# Shaping a minibinder for Down syndrome cell adhesion molecule-like protein 1

The surface covered by this binder has three parts: a proline-rich loop, a strand with an exposed phenylalanine and lysine, and a loop that mixes aromatic and acidic side chains. It belongs to Down syndrome cell adhesion molecule-like protein 1 from Entelegynae spiders.

Target sequence: MTYYSSFVLLVSILQHVRSIQDQSKDAPKIPPMSFPPNVQTGLSTKVFCTVDRGLKPLEFKWMYNNREIQNADSTAVVINTYDDFSVLNIDPIYSKHSGNYTCTVTNAHGKDSFTTMLVVQGM

The starting binder is a helical protein of 91 residues: QQQQQQQQQQQQQLLRAARKVLERYFGDDDADEIIDYMRGYYGNIEQIVRTAKKVARHHNRQQKSEDRLSEEQFEALEEELDDLLEEFQQQ

In silico complex, binder last:
Amino acid sequence: MTYYSSFVLLVSILQHVRSIQDQSKDAPKIPPMSFPPNVQTGLSTKVFCTVDRGLKPLEFKWMYNNREIQNADSTAVVINTYDDFSVLNIDPIYSKHSGNYTCTVTNAHGKDSFTTMLVVQGM
Amino acid sequence: QQQQQQQQQQQQQLLRAARKVLERYFGDDDADEIIDYMRGYYGNIEQIVRTAKKVARHHNRQQKSEDRLSEEQFEALEEELDDLLEEFQQQ
């Protein structure tokens, strides 16, 4: 193995690593999201699913306790989706809304998911 | 619990300061609308600023073209919000 051959191999590896890092910026990444810790029955709350990176178009999906949710499933849960974020709004909140909410964002380059728990407190 | 209460107080202070920045660009009523859209949202100060930028951008796109902030004006707004975040991070 010559010194020149080792240099060429190293440069090729570094270029490959750089290409992987650039491609990872193309896939979506969801920063942490959460509901407020003391949500009370009868009030409202929102959670925003945003991305730190990821090429458009982005597709957003929401799941409640591992089941996909849509606007037609409840009058209290409203989802508004825009080109680079989606908002899940619960108004009014009841204890039946407690559970795990997962946002999944997908594009041509990958996907990311984030799950947060809603705990509704009553009187 | 005390740490959580302090984070909520910092979030309220940040939102109040962000409203003043938004007011200078959008006016009083529109700044209130942007902040009100975030009612019920919970996050750390980085998330709050990031979310406020996205909500403000959406709000601006809904304006008539004659009332819409220019690209330069909106970039200036985003810089002021970033400066505000940096100020809060140094506390």

All structures and outcomes here come from computation, and none has been measured.

At the start, binder Y37, Y41 and T51 gather around target F48, while binder Y42 lies against the proline-rich loop. The binder's third helix offers R50, K54 and R61 to target aspartates. Each variant is compared with the parent sequence, meaning the best design so far, and its changes carry forward only if it ranks better. Residues belong to the binder unless labelled as the target's.

## 1. R39V, G40L, Y42F, R61K

Loop residues R39 and G40 only brush the target, Y42 rests on target F35, P36 and P37, and R61 forms a salt bridge with target D83. The variant ranks far worse and cannot be placed reliably. Losing a flexible glycine or the tyrosine hydroxyl may upset the loop.

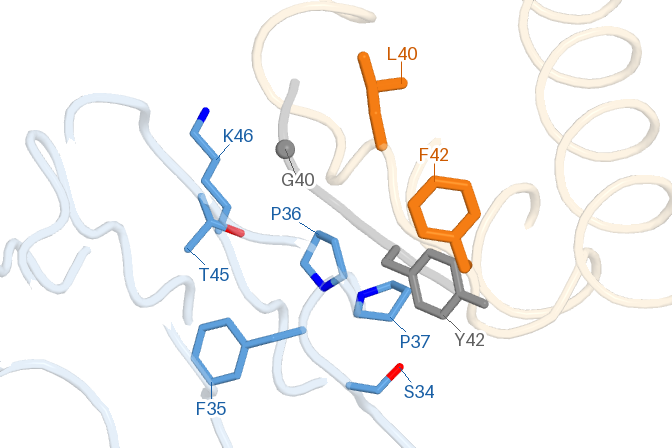
Y42F and G40L laid onto the parent's pose near target F35, P36, P37 and K46, with old side chains gray, new ones orange and target residues blue. Here and below, any dashes link polar atoms that lie close in one sampled model; some don't hold up in repeat predictions, and the text doesn't count them.

## 2. Y41F, H58Y

Y41 leans on target F48, and H58, in the third helix, on target Y82 and F85. This pair comes out behind in the prediction. The binder shifts: F41 meets target P31, Y58 spreads onto target K46, F48 and V87, and Y37 loses its backbone hydrogen bond to target K46. The larger ring at 58 may force the rearrangement.

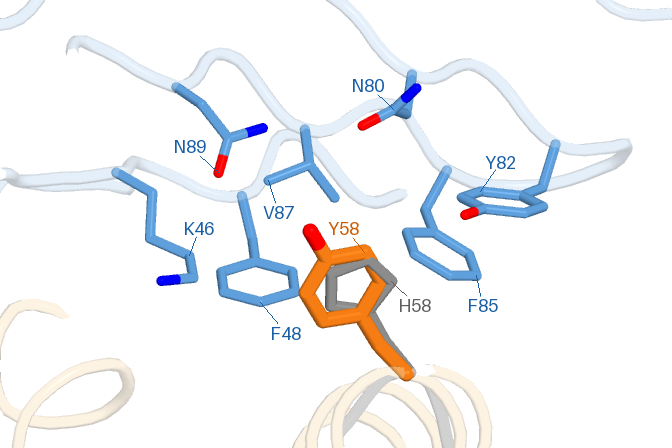
H58Y near target F48, Y82 and F85, with the old binder laid onto the new pose.

## 3. Y37M, Y41F

Y37, in the second helix, touches target F48 and V87 and hydrogen-bonds to target Y82 and K46; Y41 also touches target F48. The result ranks better and becomes the parent sequence.

M37 keeps the backbone bond to target K46 and settles against target Y82 and F85, while F41 stays on target F48. R39 gains a backbone bond to target K46, and V55 reaches target F85. A flexible, nonpolar methionine plausibly lets the surfaces fit more closely, though neither change is tested alone.

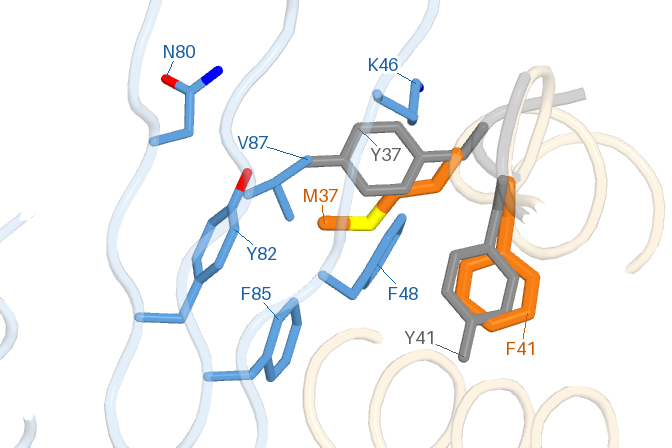
Y37M and Y41F beside target K46, F48, Y82 and F85.

## 4. F41L, Y42L

F41 covers target F48, and Y42 covers target F35, P36 and P37. With two leucines, the design falls far behind in the prediction. No dependable binding arrangement emerges, which suggests that branched side chains cannot replace the flat faces of one or both rings.

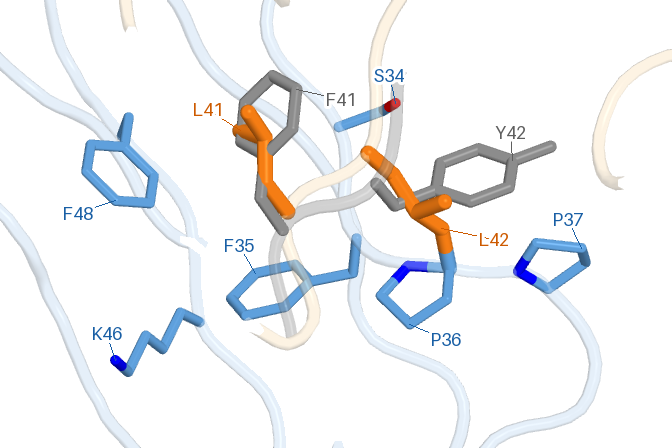
F41L and Y42L with target F35, P36, P37 and F48.

## 5. Y42F, Q47D, R50Q, R61Y

Y42 lies on the target's proline-rich loop, Q47 bonds to the backbone of target P32, R50 pairs with target D52, and R61 sits near target K56. The combination ranks far worse, and its placement is uncertain. Removing two arginines while adding an acid probably suits the target's aspartates poorly.

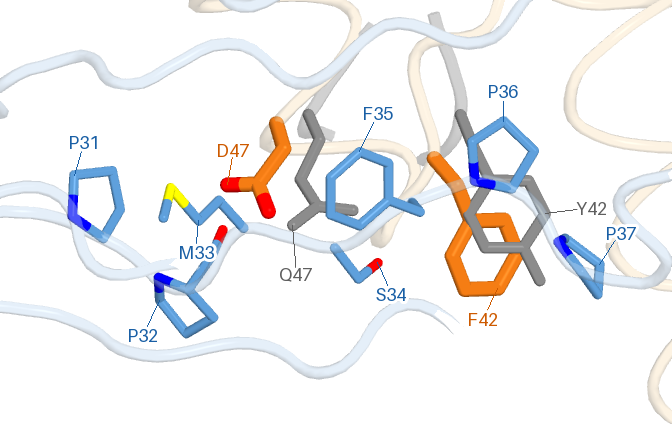
Y42F and Q47D along the target loop from P31 to P37.

## 6. Q12R, R39K, N44P, Q47E

Q12 and N44 make no lasting contact, R39 has a backbone bond to target K46, and Q47 bonds to target P32. These changes come out ahead in the prediction, and all carry forward.

K39 preserves the backbone bond, E47 lies against target P31, and Q8 reaches target P37, although H58 leaves target F85. R12 and P44 remain off the interface. Proline may stiffen the loop before the third helix, but the contacts do not single out a cause.

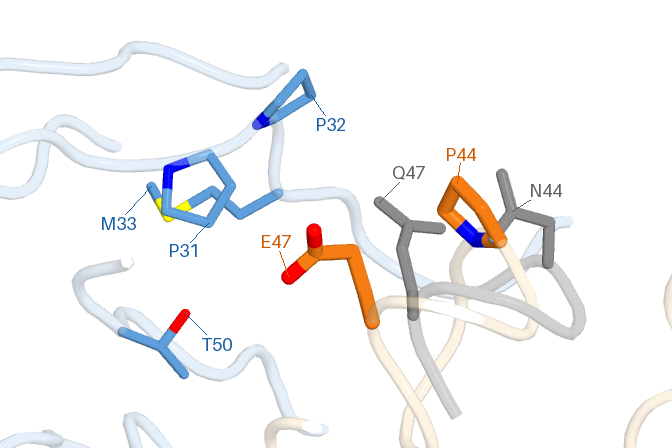
Q47E and N44P with target P31, P32 and M33.

## 7. M37F, Y42L, K54R

M37 sits against target Y82 and F85, Y42 spans target F35 to P37, and K54 touches target T50, V51 and F85 while pairing with target D84. The variant ranks far worse. F37 adds target F48, but L42 keeps only target P36, and R54 loses target D84 and F85. Those losses appear to outweigh the new aromatic contact.

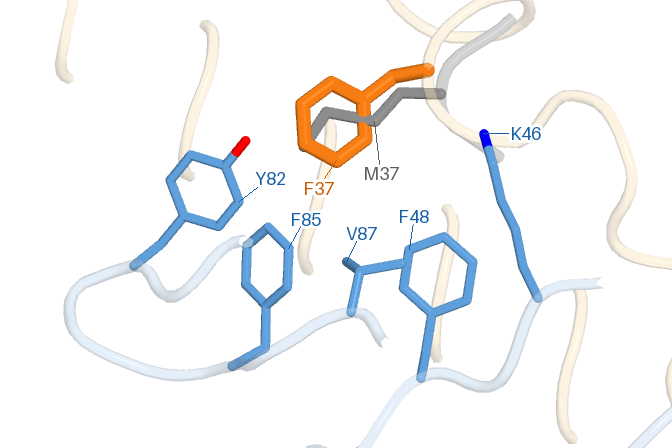
M37F among target F48, Y82 and F85.

## 8. D29E, T51V, F74L

T51, in the third helix, touches target F48; D29 and F74, in the second and fourth, have no regular target partner. This design ranks better and is the new parent sequence.

V51 stays on target F48, while E29 and L74 remain out of contact. Q4 gains a bond to the backbone of target P37, F41 meets target K46, and E47 meets target M33, as Y42 withdraws to target P36 alone. Valine has threonine's shape with a methyl in place of the hydroxyl, which should suit a phenyl ring. The other two changes could also contribute through the fold.

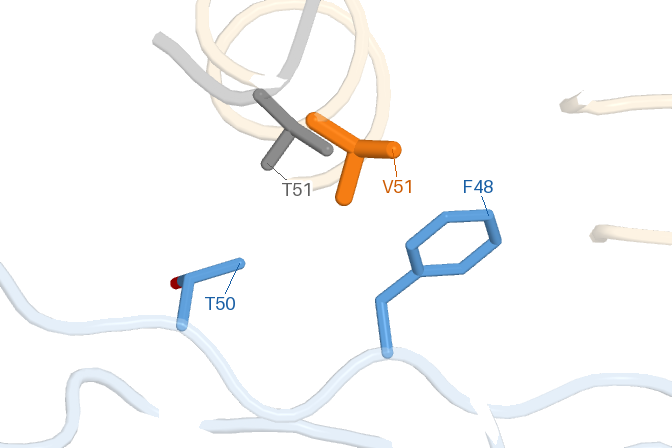
T51V beside target F48 and T50.

## 9. Q9R, M38L

Q9 is off the interface, and M38 only grazes target K46 and F48. The prediction comes out about level, so the parent sequence stays. R9 finds no partner, L38 skims target F48, and M37 gains contact with that ring. These peripheral positions seem to tolerate the changes.

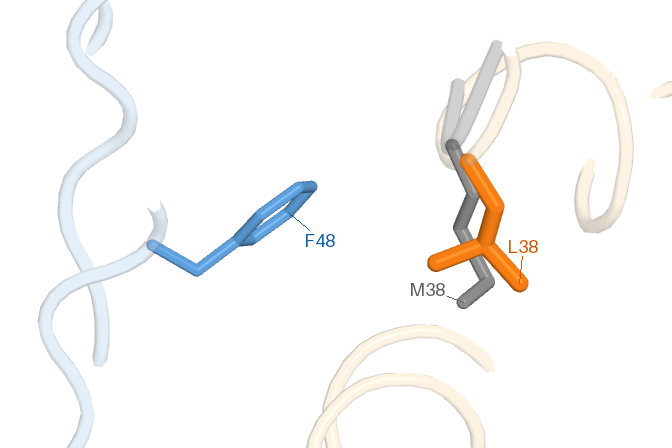
M38L near target F48.

## 10. M37Q, P44S

M37 nestles against target Y82 and F85, while P44 brushes target S34. The pair ranks worse. Q37 retains the backbone bond to target K46 but loses both rings, and S44 makes no lasting contact. Glutamine is about as long as methionine, so its polarity is a likely problem; the loop may also loosen without proline.

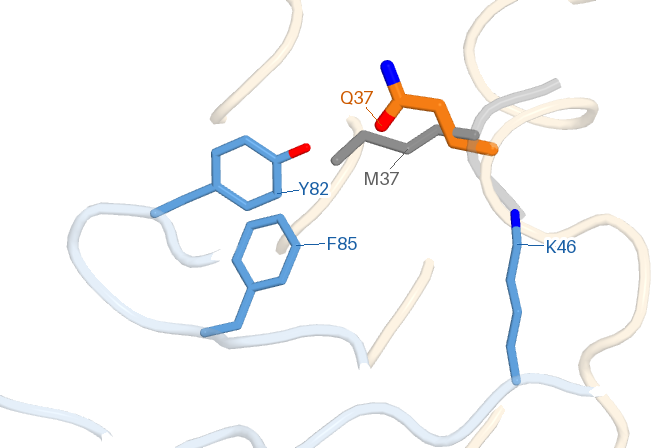
M37Q with target K46, Y82 and F85.

## 11. P44Y, R61Y

P44 lies just within reach of target S34, and R61 now forms salt bridges with target D83 and D84. The tyrosines leave the design far behind in the prediction. Neither engages the target, the binder shifts, and Q4 loses its bond to target P37. The arginine may have anchored one end of the interface.

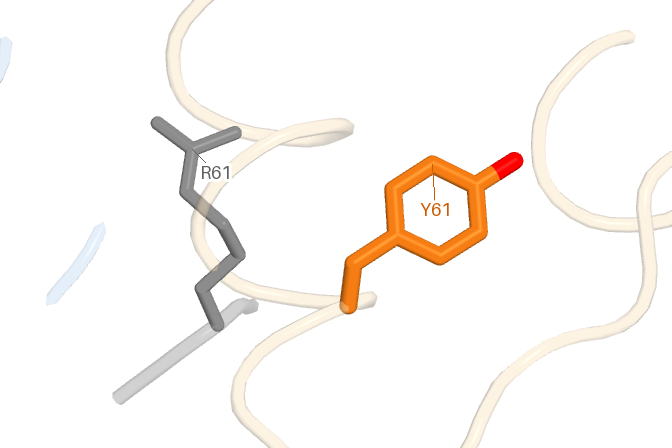
R61Y, with the old binder laid onto the new pose and no target residue close enough to draw.

## 12. M37P, G43E, V51A, R61M

M37 and V51 cover the target's aromatic patch, G43 grazes target S34, and R61 pairs with target D83 and D84. This variant ranks far worse, with no trustworthy placement. Several causes are plausible: proline can distort a helix, alanine covers less than valine, and methionine cannot form salt bridges.

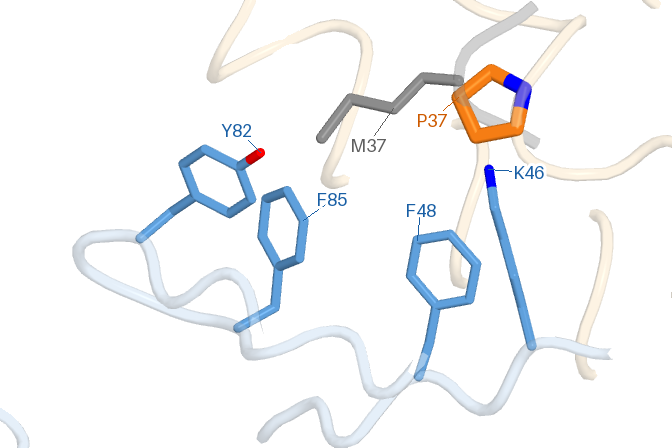
M37P laid onto the parent's pose near target K46, F48, Y82 and F85.

## 13. M37Q, E47P

M37 contacts target Y82 and F85; E47 rests on target M33 and hydrogen-bonds to the backbone and side chain of target S34. The prediction puts this pair far behind. Q37 again loses the rings, P47 merely brushes target P32, and R50 loses its bond to that residue. The drop exceeds that of variant 10, which shares M37Q, suggesting a further cost from proline at 47.

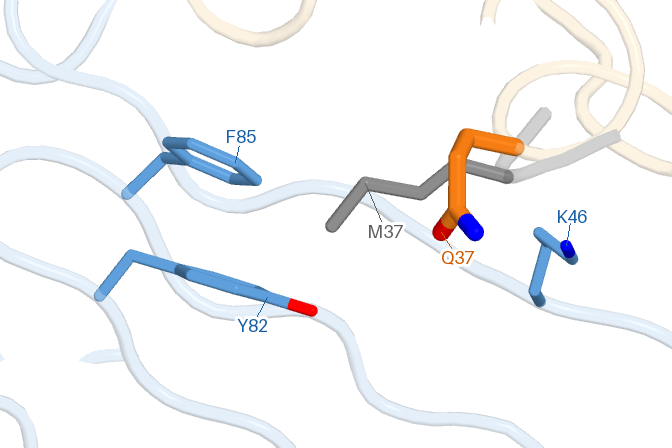
M37Q beside target K46, Y82 and F85.

## 14. D36L, E47Q, R50K, R61I

D36 skims target K46, E47 holds target S34, R50 contacts target P31 and P32, and R61 bridges to target D83 and D84. Together the changes rank far worse. L36 stays marginal, Q47 switches to target P32, K50 pairs with target D52, and I61 loses contact. The new salt bridge apparently cannot repay what is lost on both target loops.

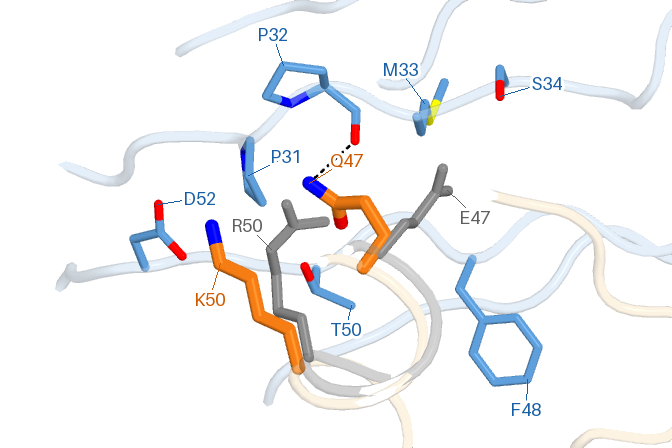
E47Q and R50K with target P31, P32, S34 and D52.

## 15. Y25F, G43A, Q63A

Of these residues, only G43 reaches the target, lightly touching target S34. The design comes out far behind in the prediction and has no reliable position on the target. Direct contacts do not explain this. The loop may need a backbone shape that favors glycine, or Y25 and Q63 may support the fold.

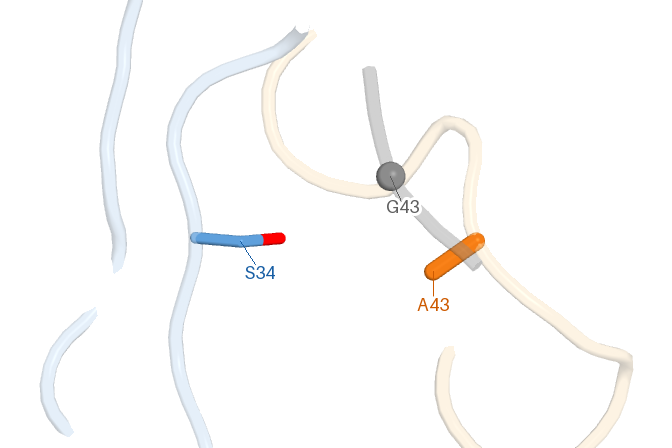
G43A laid onto the parent's pose beside target S34.

## 16. K54D, H58W, R61K

Along the third helix, K54 pairs with target D84, H58 lies on target Y82 and F85, and R61 pairs with target D83 and D84. The variant ranks far worse. W58 keeps both rings, but D54 retains only target T50, and K61 loses target D83. Reversing a charge beside an acidic loop is a likely source of harm.

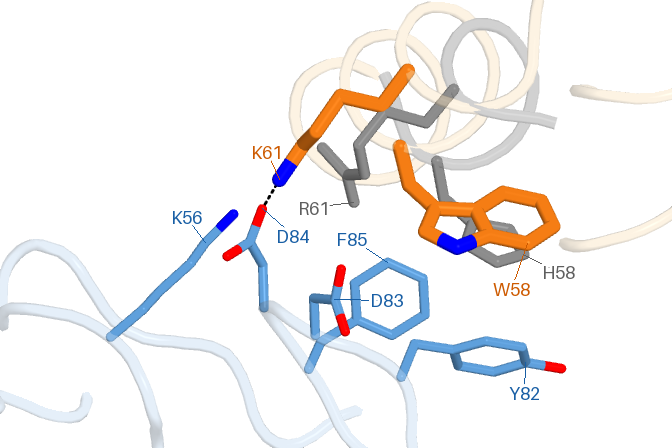
R61K and H58W near target Y82, D83, D84 and F85.

## 17. F41M, E47Q, R61L

F41 contacts target K46 and F48, E47 bonds to target S34, and R61 engages the target's acidic loop. This set comes out behind in the prediction. M41 keeps only target F48, Q47 moves to target P32, and L61 just grazes target D83. Lost polar bonds probably matter, while Y42's renewed contact with target F35 and P37 may soften the cost.

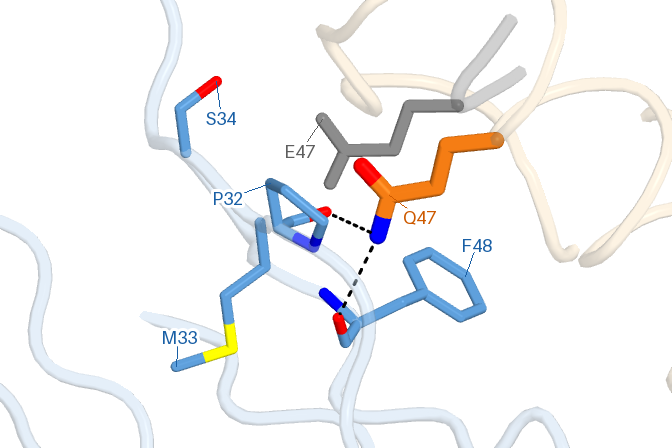
E47Q with target P32, M33 and S34.

## 18. F41W, Y42F, P44E, E47G

F41 lies on target K46 and F48, Y42 on target P36, and E47 on target M33 and S34, with P44 nearby. The result ranks far worse. W41 preserves its position's contacts, but F42 and E44 hardly reach the target, and G47 loses touch. A looser hold on the proline-rich loop is the likely explanation.

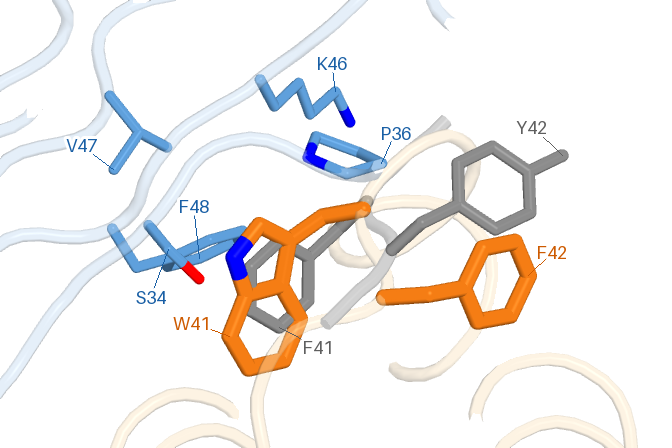
F41W and Y42F near target P36, K46 and F48.

## 19. E47Q, V51I, R61E

E47 bonds to target S34, V51 touches target F48, and R61 pairs with target D83 and D84. The variant lands far behind in the prediction. I51 still meets target F48, Q47 turns to target P32, and E61 puts negative charge beside target D83. Exchanging attraction for repulsion probably contributes.

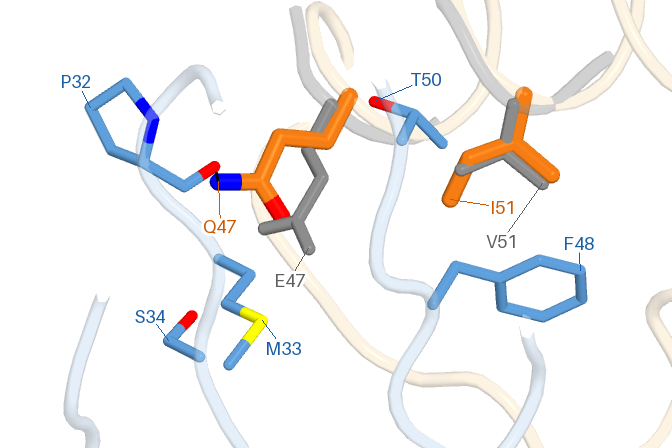
E47Q and V51I with target P32, S34 and F48.

## The resulting design and what the target favors

Variant 8 is the best overall and ranks far better than the start, with a confidently predicted interface. It carries Q12R, D29E, Y37M, R39K, Y41F, N44P, Q47E, T51V and F74L.

Final sequence: QQQQQQQQQQQRQLLRAARKVLERYFGDEDADEIIDMMKGFYGPIEEIVRVAKKVARHHNRQQKSEDRLSEEQLEALEEELDDLLEEFQQQ

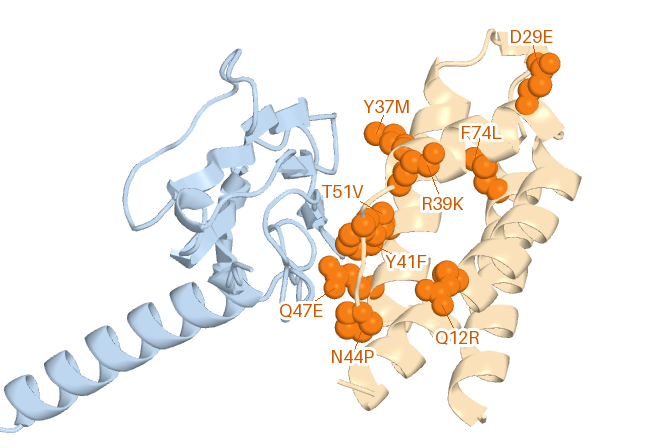
The whole final complex, with the target pale blue, the binder pale orange and side chains that differ from the start as orange spheres.

Because every variant combines changes, preferences at single positions are inferences. At the center, the predictions favor nonpolar cover for target F48, Y82 and F85: flexible M37, aromatic F41, and compact V51 and V55, flanked by H58. Positions 37 and 39 add backbone hydrogen bonds to target K46.

On the proline-rich side, they favor tyrosine at 42 against target P36, glutamate at 47 to accept hydrogen bonds from target S34, and arginine at 50 along target P31 and P32. On the acidic side, they favor long, positive side chains, with K54 and R61 reaching target D84 and R61 also reaching target D83.

The predictions argue against glutamine or proline at 37, replacing Y42 or E47, and neutral or acidic side chains facing the target's acidic loop. They also favor leaving G40, G43 and P44 in place, since residues that scarcely meet the target may still shape the loop that does.